# Reading a minibinder's interface with a tetraphosphatase

The target is a symmetrical bis(5'-nucleosyl)-tetraphosphatase from Acholeplasmataceae, possibly one domain of the full protein.

Target sequence: MILEIRKAVEEKLEKHPERLKHVLGVYEMATKLAEHYNQEVEPIQIAALFHDYSKYDDLVDQIRYIDLKLVKKYSETPVMYHALAAAALLEYRYDIKNKEILSAIRKHVWGDENMSMADKIVLISDKIELGRTYPKVEHFRNLAFTDIDQAIYEFLVDNISYNKQQGNKIHDEQYLVIEKIKEQLDDKTRTDN

The site is a largely helical patch, addressed here by a 63-residue minibinder.

Starting binder: MPYVSDPDDYKRLKKLRKKMMKAYKKFKESSDEDERKLYKKYIRKLIKELIDLLEKIQKEKKQ

The two are predicted to dock like this:
């Protein structure tokens, strides 16, 4: 199963070696985080390998695999489409119906209000894999292994500012995800008291 | 390409796909931040046109 998925991704991204290097880096980081947080490793590894499968497909080709209601939902933020297309392709072309795997792929761009640990691991691994070199990356790497919710929260807040600077729209869902994670973090503080 | 029964819809879909591919190419080739933002806005407009066309095609399949 995982060897077949890895070969498919390597073939798909053959012409994009920097993207393939990133994907393999996400696979390695997600493995380390899964082990650290005592999670089943193989589902997380499959999601990490496949998360960018559709990254360089034309938008028309991505959209054909996506429910039209979701295409409409994310029409101002088409960066979401590659995640939705990859999950659909993994389910329908490779017959992988594991909900944990498909969820982690769909949610890897900016998360969701309801995230499993697997979802969180794939999301943050995409941002902190060892090939990433932006100034704060080491802070986020350390934080992810200490408090994954705090790492995700801080990254998503920073990401809002970055996307605005780039001329990208911010989907209302992104704010809801940040609010939900903050609520979870605040609950942990109250519980520790 | 999705299956379409109306030849005019098929031609519109092909034309729209070419417009989107050209817009992405120009976006990737541009180093000017303002020009890149304009191409991003244009791409979002093309996505809305694609959605309208796909809704029309979907409605025709149900008829």
């Amino acid at each position: 199963m995982i060897l077949e998925i890895r070969k498919a991704v390597e073939e798909k991204l053959e012409k994009h070696p920097e993207r393939l290097k990133h994907v393999l880096g996400v696979y390695e980081m997600a493995t380390k985080l899964a082990e650290h947080y005592n999670q089943e490793v193989e589902p997380i590894q499959i999601a990490a390998l496949f998360h960018d499968y559709s990254k360089y497909d034309d938008l028309v080709d991505q959209i054909r695999y996506i429910d039209l209601k979701l295409v409409k939902k994310y029409s101002e933020t088409p960066v979401m489409y590659h995640a939705l297309a990859a999950a659909a392709l993994l389910e329908y072309r490779y017959d992988i119906k594991n909900k944990e795997i498909l969820s982690a792929i769909r949610k890897h761009v900016w998360g969701d209000e309801n995230m499993s640990m697997a979802d969180k691991i794939v999301l943050i691994s995409d941002k902190i894999e060892l090939g990433r070199t932006y100034p704060k990356v080491e802070h986020f790497r350390n934080l992810a292994f200490t408090d994954i919710d705090q790492a995700i929260y801080e990254f998503l807040v920073d990401n809002i500012s970055y996307n605005k600077q780039q001329g990208n729209k911010i989907h209302d869902e992104q704010y809801l995800v940040i609010e939900k994670i903050k609520e979870q973090l605040d609950d942990k503080t109250r519980t520790d008291n | 390409m999705p299956y379409v029964s109306d030849p005019d819809d098929y031609k519109r879909l092909k034309k729209l796909r070419k417009k989107m591919m050209k817009a992405y190419k120009k976006f990737k080739e541009s180093s000017d931040e303002d020009e890149r933002k304009l191409y991003k806005k244009y791409i979002r407009k093309l996505i809305k046109e694609l959605i309208d066309l796909l809704e029309k095609i979907q409605k025709e399949k149900k008829q």

Initially, the binder's first helix meets target Asp58, Leu59, Val60 and Asp61. Its second lies along target residues including Ile63, Leu68, Val71, Lys72 and Glu76. All structures and binding changes here are computed, and none has been confirmed by measurement. Each variant carries substitutions in the running best binder and is compared with it.

## 1. Val4Ile and Leu13Glu

Is binding preserved with Val4Ile and Leu13Glu? No, it is predicted to fall sharply. Neither binder Val4, in the N-terminal loop, nor Leu13, in the first helix, holds steady contact with the target beforehand. The variant has no reliable placement, so contacts cannot explain the loss. The starting design stays.

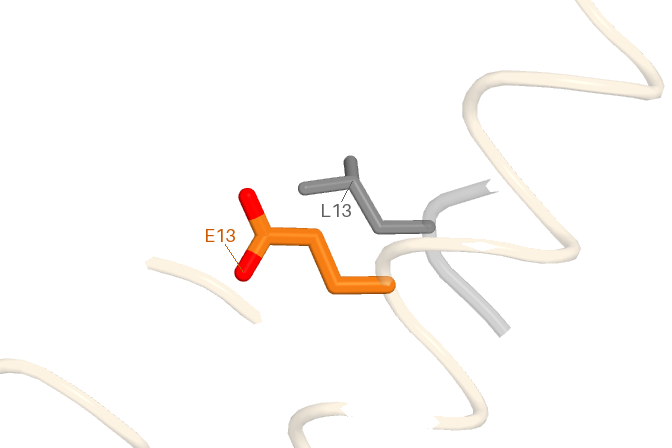
Leu13Glu, with the old side chain gray and the new one orange; target residues, blue in these close-ups, are too distant to appear. Here and below, any dashes link polar atoms that lie close in one sampled model; the text counts only contacts that most of the models share.

## 2. Arg17Tyr, Met20Ile and Lys48Tyr

Do Arg17Tyr, Met20Ile and Lys48Tyr strengthen binding? Yes, in the prediction they do. In the first helix, Tyr17 gives up arginine's salt bridges to target Asp58 and Asp61 and rests against Asp58, Leu59 and Val60, whose exposed carbon may suit a ring. Ile20 loses methionine's contacts with target Leu59 and Val60. In the second helix, Tyr48 hydrogen-bonds to target Glu76, replacing a salt bridge.

The binder also shifts, bringing its N-terminal loop against target Arg64 and Tyr65. No single substitution can take the credit, and all three carry forward.

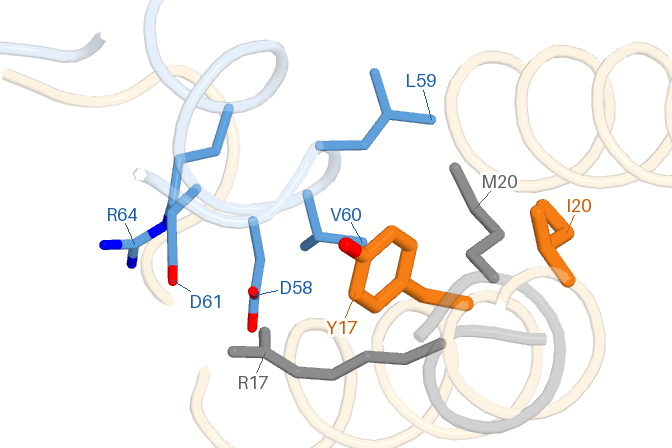
Arg17Tyr and Met20Ile with target Asp58, Leu59, Val60, Asp61 and Arg64.

## 3. Met1Phe, Tyr3Lys and Leu13Ala

Is a variant with Met1Phe, Tyr3Lys and Leu13Ala better, worse or tied? Much worse in predicted binding, with no dependable pose. In the running best, binder Met1 only grazes target Tyr92, but Tyr3 lies along target Arg64 through Asp67 and Leu13 now touches Val60. Losing the ring or shortening the leucine could each remove useful packing.

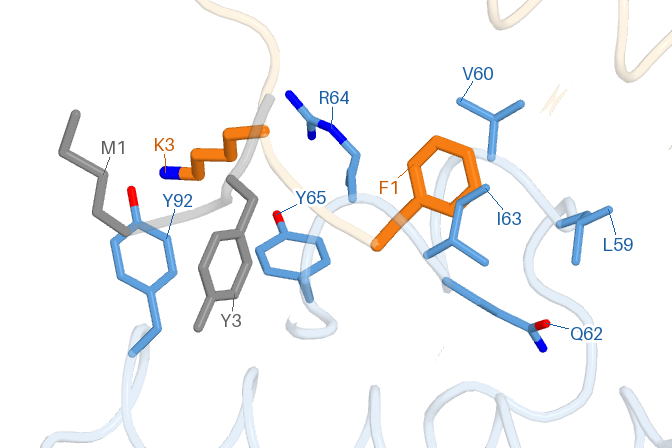
Tyr3Lys and Met1Phe overlaid on the earlier pose, with target residues including Arg64, Tyr65 and Tyr92.

## 4. Pro2Ile and Tyr24Arg

Do Pro2Ile and Tyr24Arg improve on the running best? Yes, predicted binding improves. In the binder's loop, Pro2 touches target Arg64 and Tyr65, whereas Ile2 reaches Tyr65 and Tyr92. A branched hydrocarbon plausibly suits those aromatic rings. Binder Val4 also gains contact with target Arg64. Position 24, in the first helix, has no steady contact either way, so the loop is the likelier source of the gain. Both substitutions are kept.

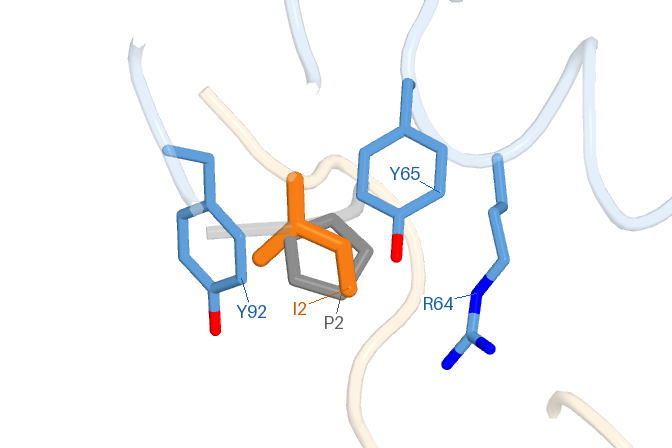
Pro2Ile with target Arg64, Tyr65 and Tyr92.

## 5. Tyr48Lys and Leu50His

Should Tyr48Lys with Leu50His be a priority to make? No, predicted binding drops steeply. Binder Lys48 loses the hydrogen bond to target Glu76 and forms nothing steady in its place. Leu50, in the second helix, sits against target Leu59, Val60 and Ile63, which His50 merely brushes. A polar ring seems a poor match for this greasy cluster, though either substitution could contribute.

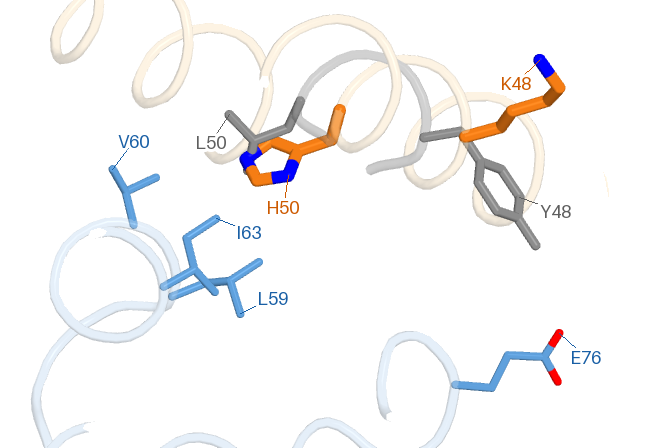
Leu50His and Tyr48Lys with target Leu59, Val60, Ile63 and Glu76.

## 6. Tyr48Leu and Leu54Phe

Would Tyr48Leu and Leu54Phe loosen the binder's grip? No, its grip is expected to tighten. Leu48 trades the hydrogen bond with target Glu76 for packing against Ser75. Farther along the second helix, Phe54 keeps leucine's contacts with target Leu68 and Val71 and adds Ile63, suggesting that the larger ring covers this hydrophobic surface more fully. The pair joins the running best.

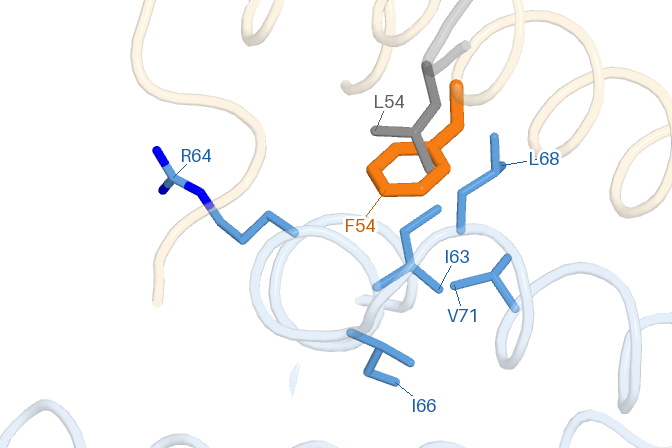
Leu54Phe with target Ile63, Arg64, Ile66, Leu68 and Val71.

## 7. Tyr17Lys, Lys37Ile and Leu48Lys

Does binding survive Tyr17Lys, Lys37Ile and Leu48Lys? It is predicted to be greatly reduced. Binder Lys17 forms salt bridges with target Asp58 and Asp61 but loses tyrosine's contact with Leu59. Lys48 lets go of target Ser75, and position 37, in the second helix, has no steady contact before or after. The loop's contacts also rearrange. Pairing charges apparently fails to repay what is lost.

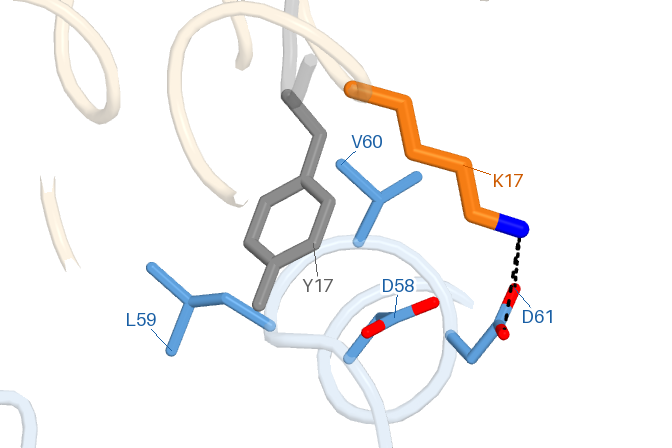
Tyr17Lys with target Asp58, Leu59, Val60 and Asp61.

## 8. Leu13Glu, Glu33Phe and Leu50His

Do Leu13Glu, Glu33Phe and Leu50His make binding stronger? No, the modelled binding is far weaker, and the pose is uncertain. Binder Glu33, in the second helix, has no steady contact to lose. Both leucines, however, touch target Val60, and Leu50 also touches Leu59, so polar replacements may undermine this nonpolar contact.

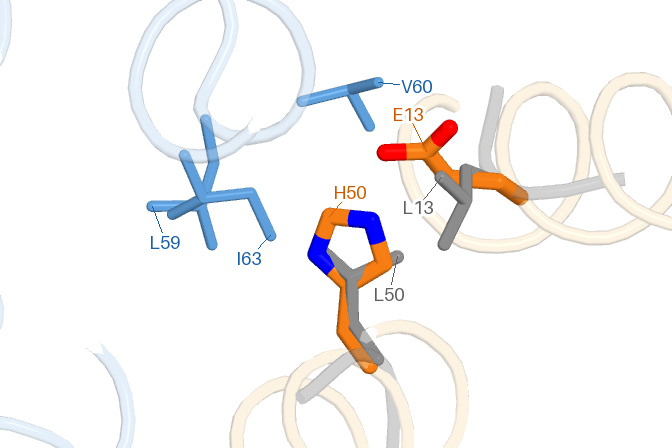
Leu50His and Leu13Glu overlaid on the earlier pose, with target Leu59, Val60 and Ile63.

## 9. Val4Leu and Glu55Lys

Do Val4Leu and Glu55Lys come out ahead, behind or level? Far behind in predicted binding, without a trustworthy pose. Binder Val4 hydrogen-bonds to target Arg64 through the backbone, which leucine could in principle also do. Glu55, in the second helix, touches target Leu68 and forms a salt bridge with Lys72. Reversing its charge would put like charges together, a plausible but unisolated cause.

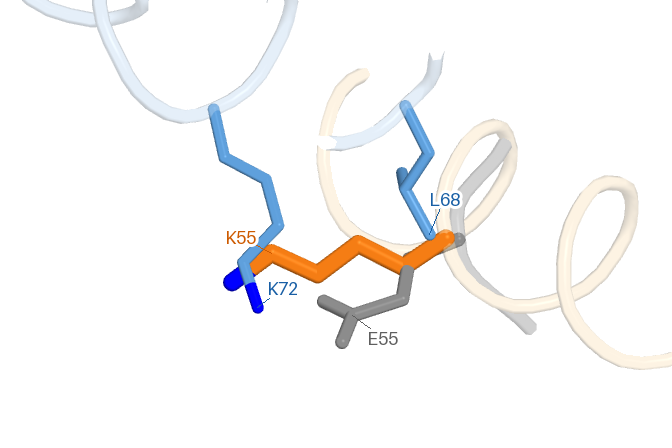
Glu55Lys overlaid on the earlier pose, with target Leu68 and Lys72.

## 10. Met21Arg and Leu50His

Are Met21Arg and Leu50His an improvement on the running best? No, they are a large predicted step backward, and no convincing pose emerges. Binder Met21, in the first helix, no longer contacts the target steadily. Suspicion therefore falls mainly on replacing Leu50, which covers target Leu59 and Val60.

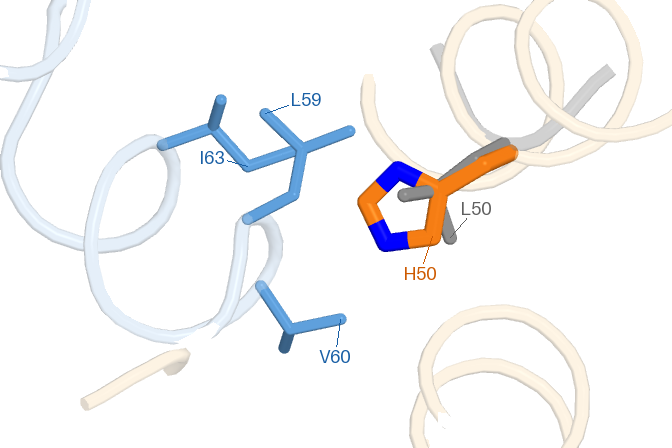
Leu50His overlaid on the earlier pose, with target Leu59, Val60 and Ile63.

## 11. Leu13Glu and Leu50His

Do Leu13Glu and Leu50His together deserve priority? No, expected binding falls heavily, and the binder cannot be placed reliably. With Glu33 left alone, this variant shows that replacing the two leucines is enough for a large loss. They reach target Val60 from different helices and may form one hydrophobic surface.

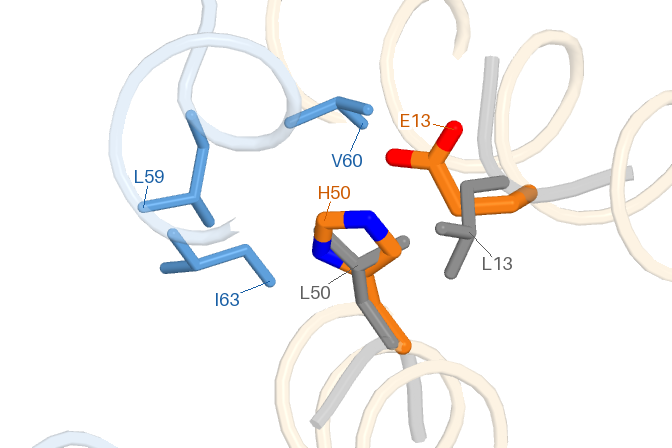
Leu50His and Leu13Glu laid onto the earlier pose, beside target Leu59, Val60 and Ile63.

## 12. Leu13Glu and Met21Arg

Would the binder lose grip with Leu13Glu and Met21Arg? Yes, its modelled grip loosens greatly. Binder Glu13 leaves target Val60 for a salt bridge with Arg64, and Arg21 gains one with target Asp58. Meanwhile the pose shifts, and binder Tyr3 loses its backbone hydrogen bond to target Arg64. Exposed salt bridges compete with water and may be worth less than the contacts they displace.

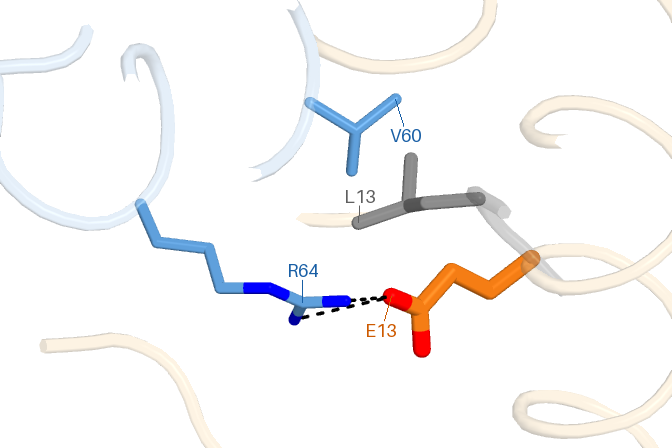
Leu13Glu with target Val60 and Arg64.

## 13. Lys15Arg, Ser30Asn and Phe54Leu

Is binding maintained with Lys15Arg, Ser30Asn and Phe54Leu? No, the prediction shows it reduced. Binder positions 15, in the first helix, and 30, in a loop, make no steady contact in either form. Leu54 still reaches target Ile63, Leu68 and Val71, but nearby binder Ile51 loses target Tyr81, and Glu55 loses its packing against target Lys72. This fits an advantage for phenylalanine's bulk without proving it.

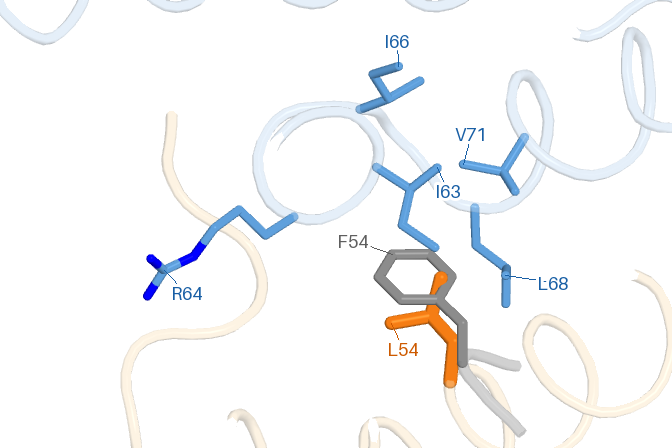
Phe54Leu with target Ile63, Arg64, Ile66, Leu68 and Val71.

## 14. Met1Val and Tyr10Ile

Do Met1Val and Tyr10Ile strengthen binding? No, predicted binding stays about the same. Binder residue 1 only skims the target in either form. In the first helix, Ile10 retains tyrosine's packing against target Val60 and Arg64 but loses its contact and hydrogen bond with Asp61. That bond seems dispensable here. The running best is unchanged.

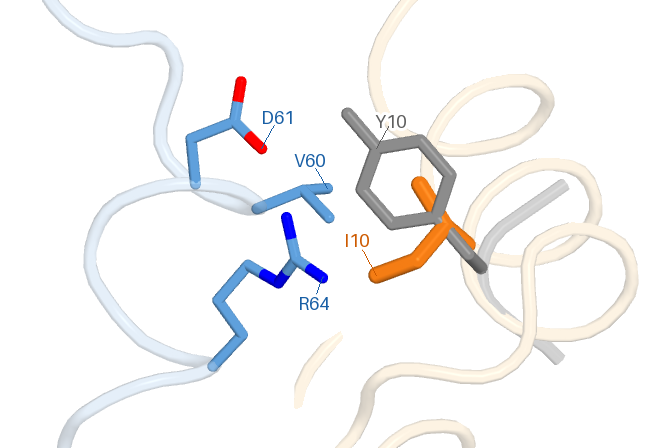
Tyr10Ile with target Val60, Asp61 and Arg64.

## 15. Leu13Ile and Phe54Tyr

Are Leu13Ile and Phe54Tyr a gain, a loss or a tie? A large predicted loss, with no credible pose. Binder Ile13 branches closer to the backbone than leucine and may fit target Val60 poorly. Tyr54 would bring a hydroxyl toward the nonpolar target residues Ile63, Leu68 and Val71. Either modest change could be responsible.

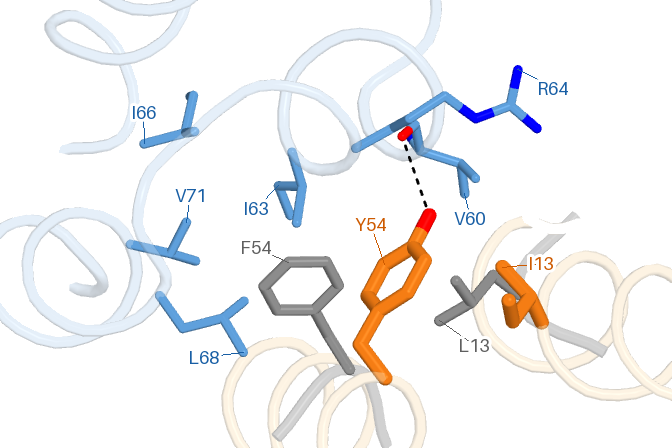
Phe54Tyr and Leu13Ile overlaid on the earlier pose, with target residues including Val60, Ile63, Leu68 and Val71.

## What this target wants

The best design overall is variant 6, carrying Pro2Ile, Arg17Tyr, Met20Ile, Tyr24Arg, Lys48Leu and Leu54Phe. Its predicted binding is far better than the starting design's, and its interface is modelled with confidence.

Final binder: MIYVSDPDDYKRLKKLYKKIMKARKKFKESSDEDERKLYKKYIRKLILELIDLFEKIQKEKKQ

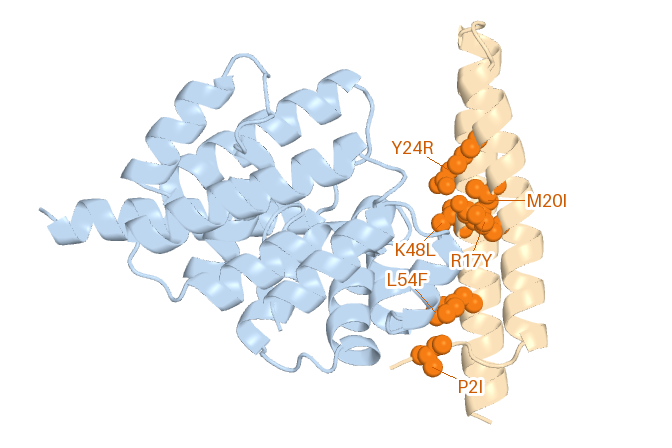
The final complex, with the target pale blue, the binder pale orange and side chains that differ from the start as orange spheres.

The predictions favor broad hydrophobic coverage, although every substitution was tested in company. Binder Leu13, Tyr17, Ile47 and Leu50 gather around target Leu59 and Val60. Binder Phe54 covers target Ile63, Leu68 and Val71, while Leu48 and Ile51 meet target Ser75. In the binder's loop, nonpolar Ile2 and aromatic Tyr3 lie against target Tyr65, with backbone hydrogen bonding to Arg64. Position 10 appears to accept tyrosine or isoleucine.

The favored design keeps salt bridges around this packing: binder Lys14 with target Asp58 and Asp61, Arg44 with target Glu76, and Glu55 with target Lys72. The predictions argue against polar residues at binder positions 13 and 50, and against lysine at 3, 17, 48 or 55. They also counsel caution with even conservative changes at 13 and 54, and with giving up packing to gain a salt bridge.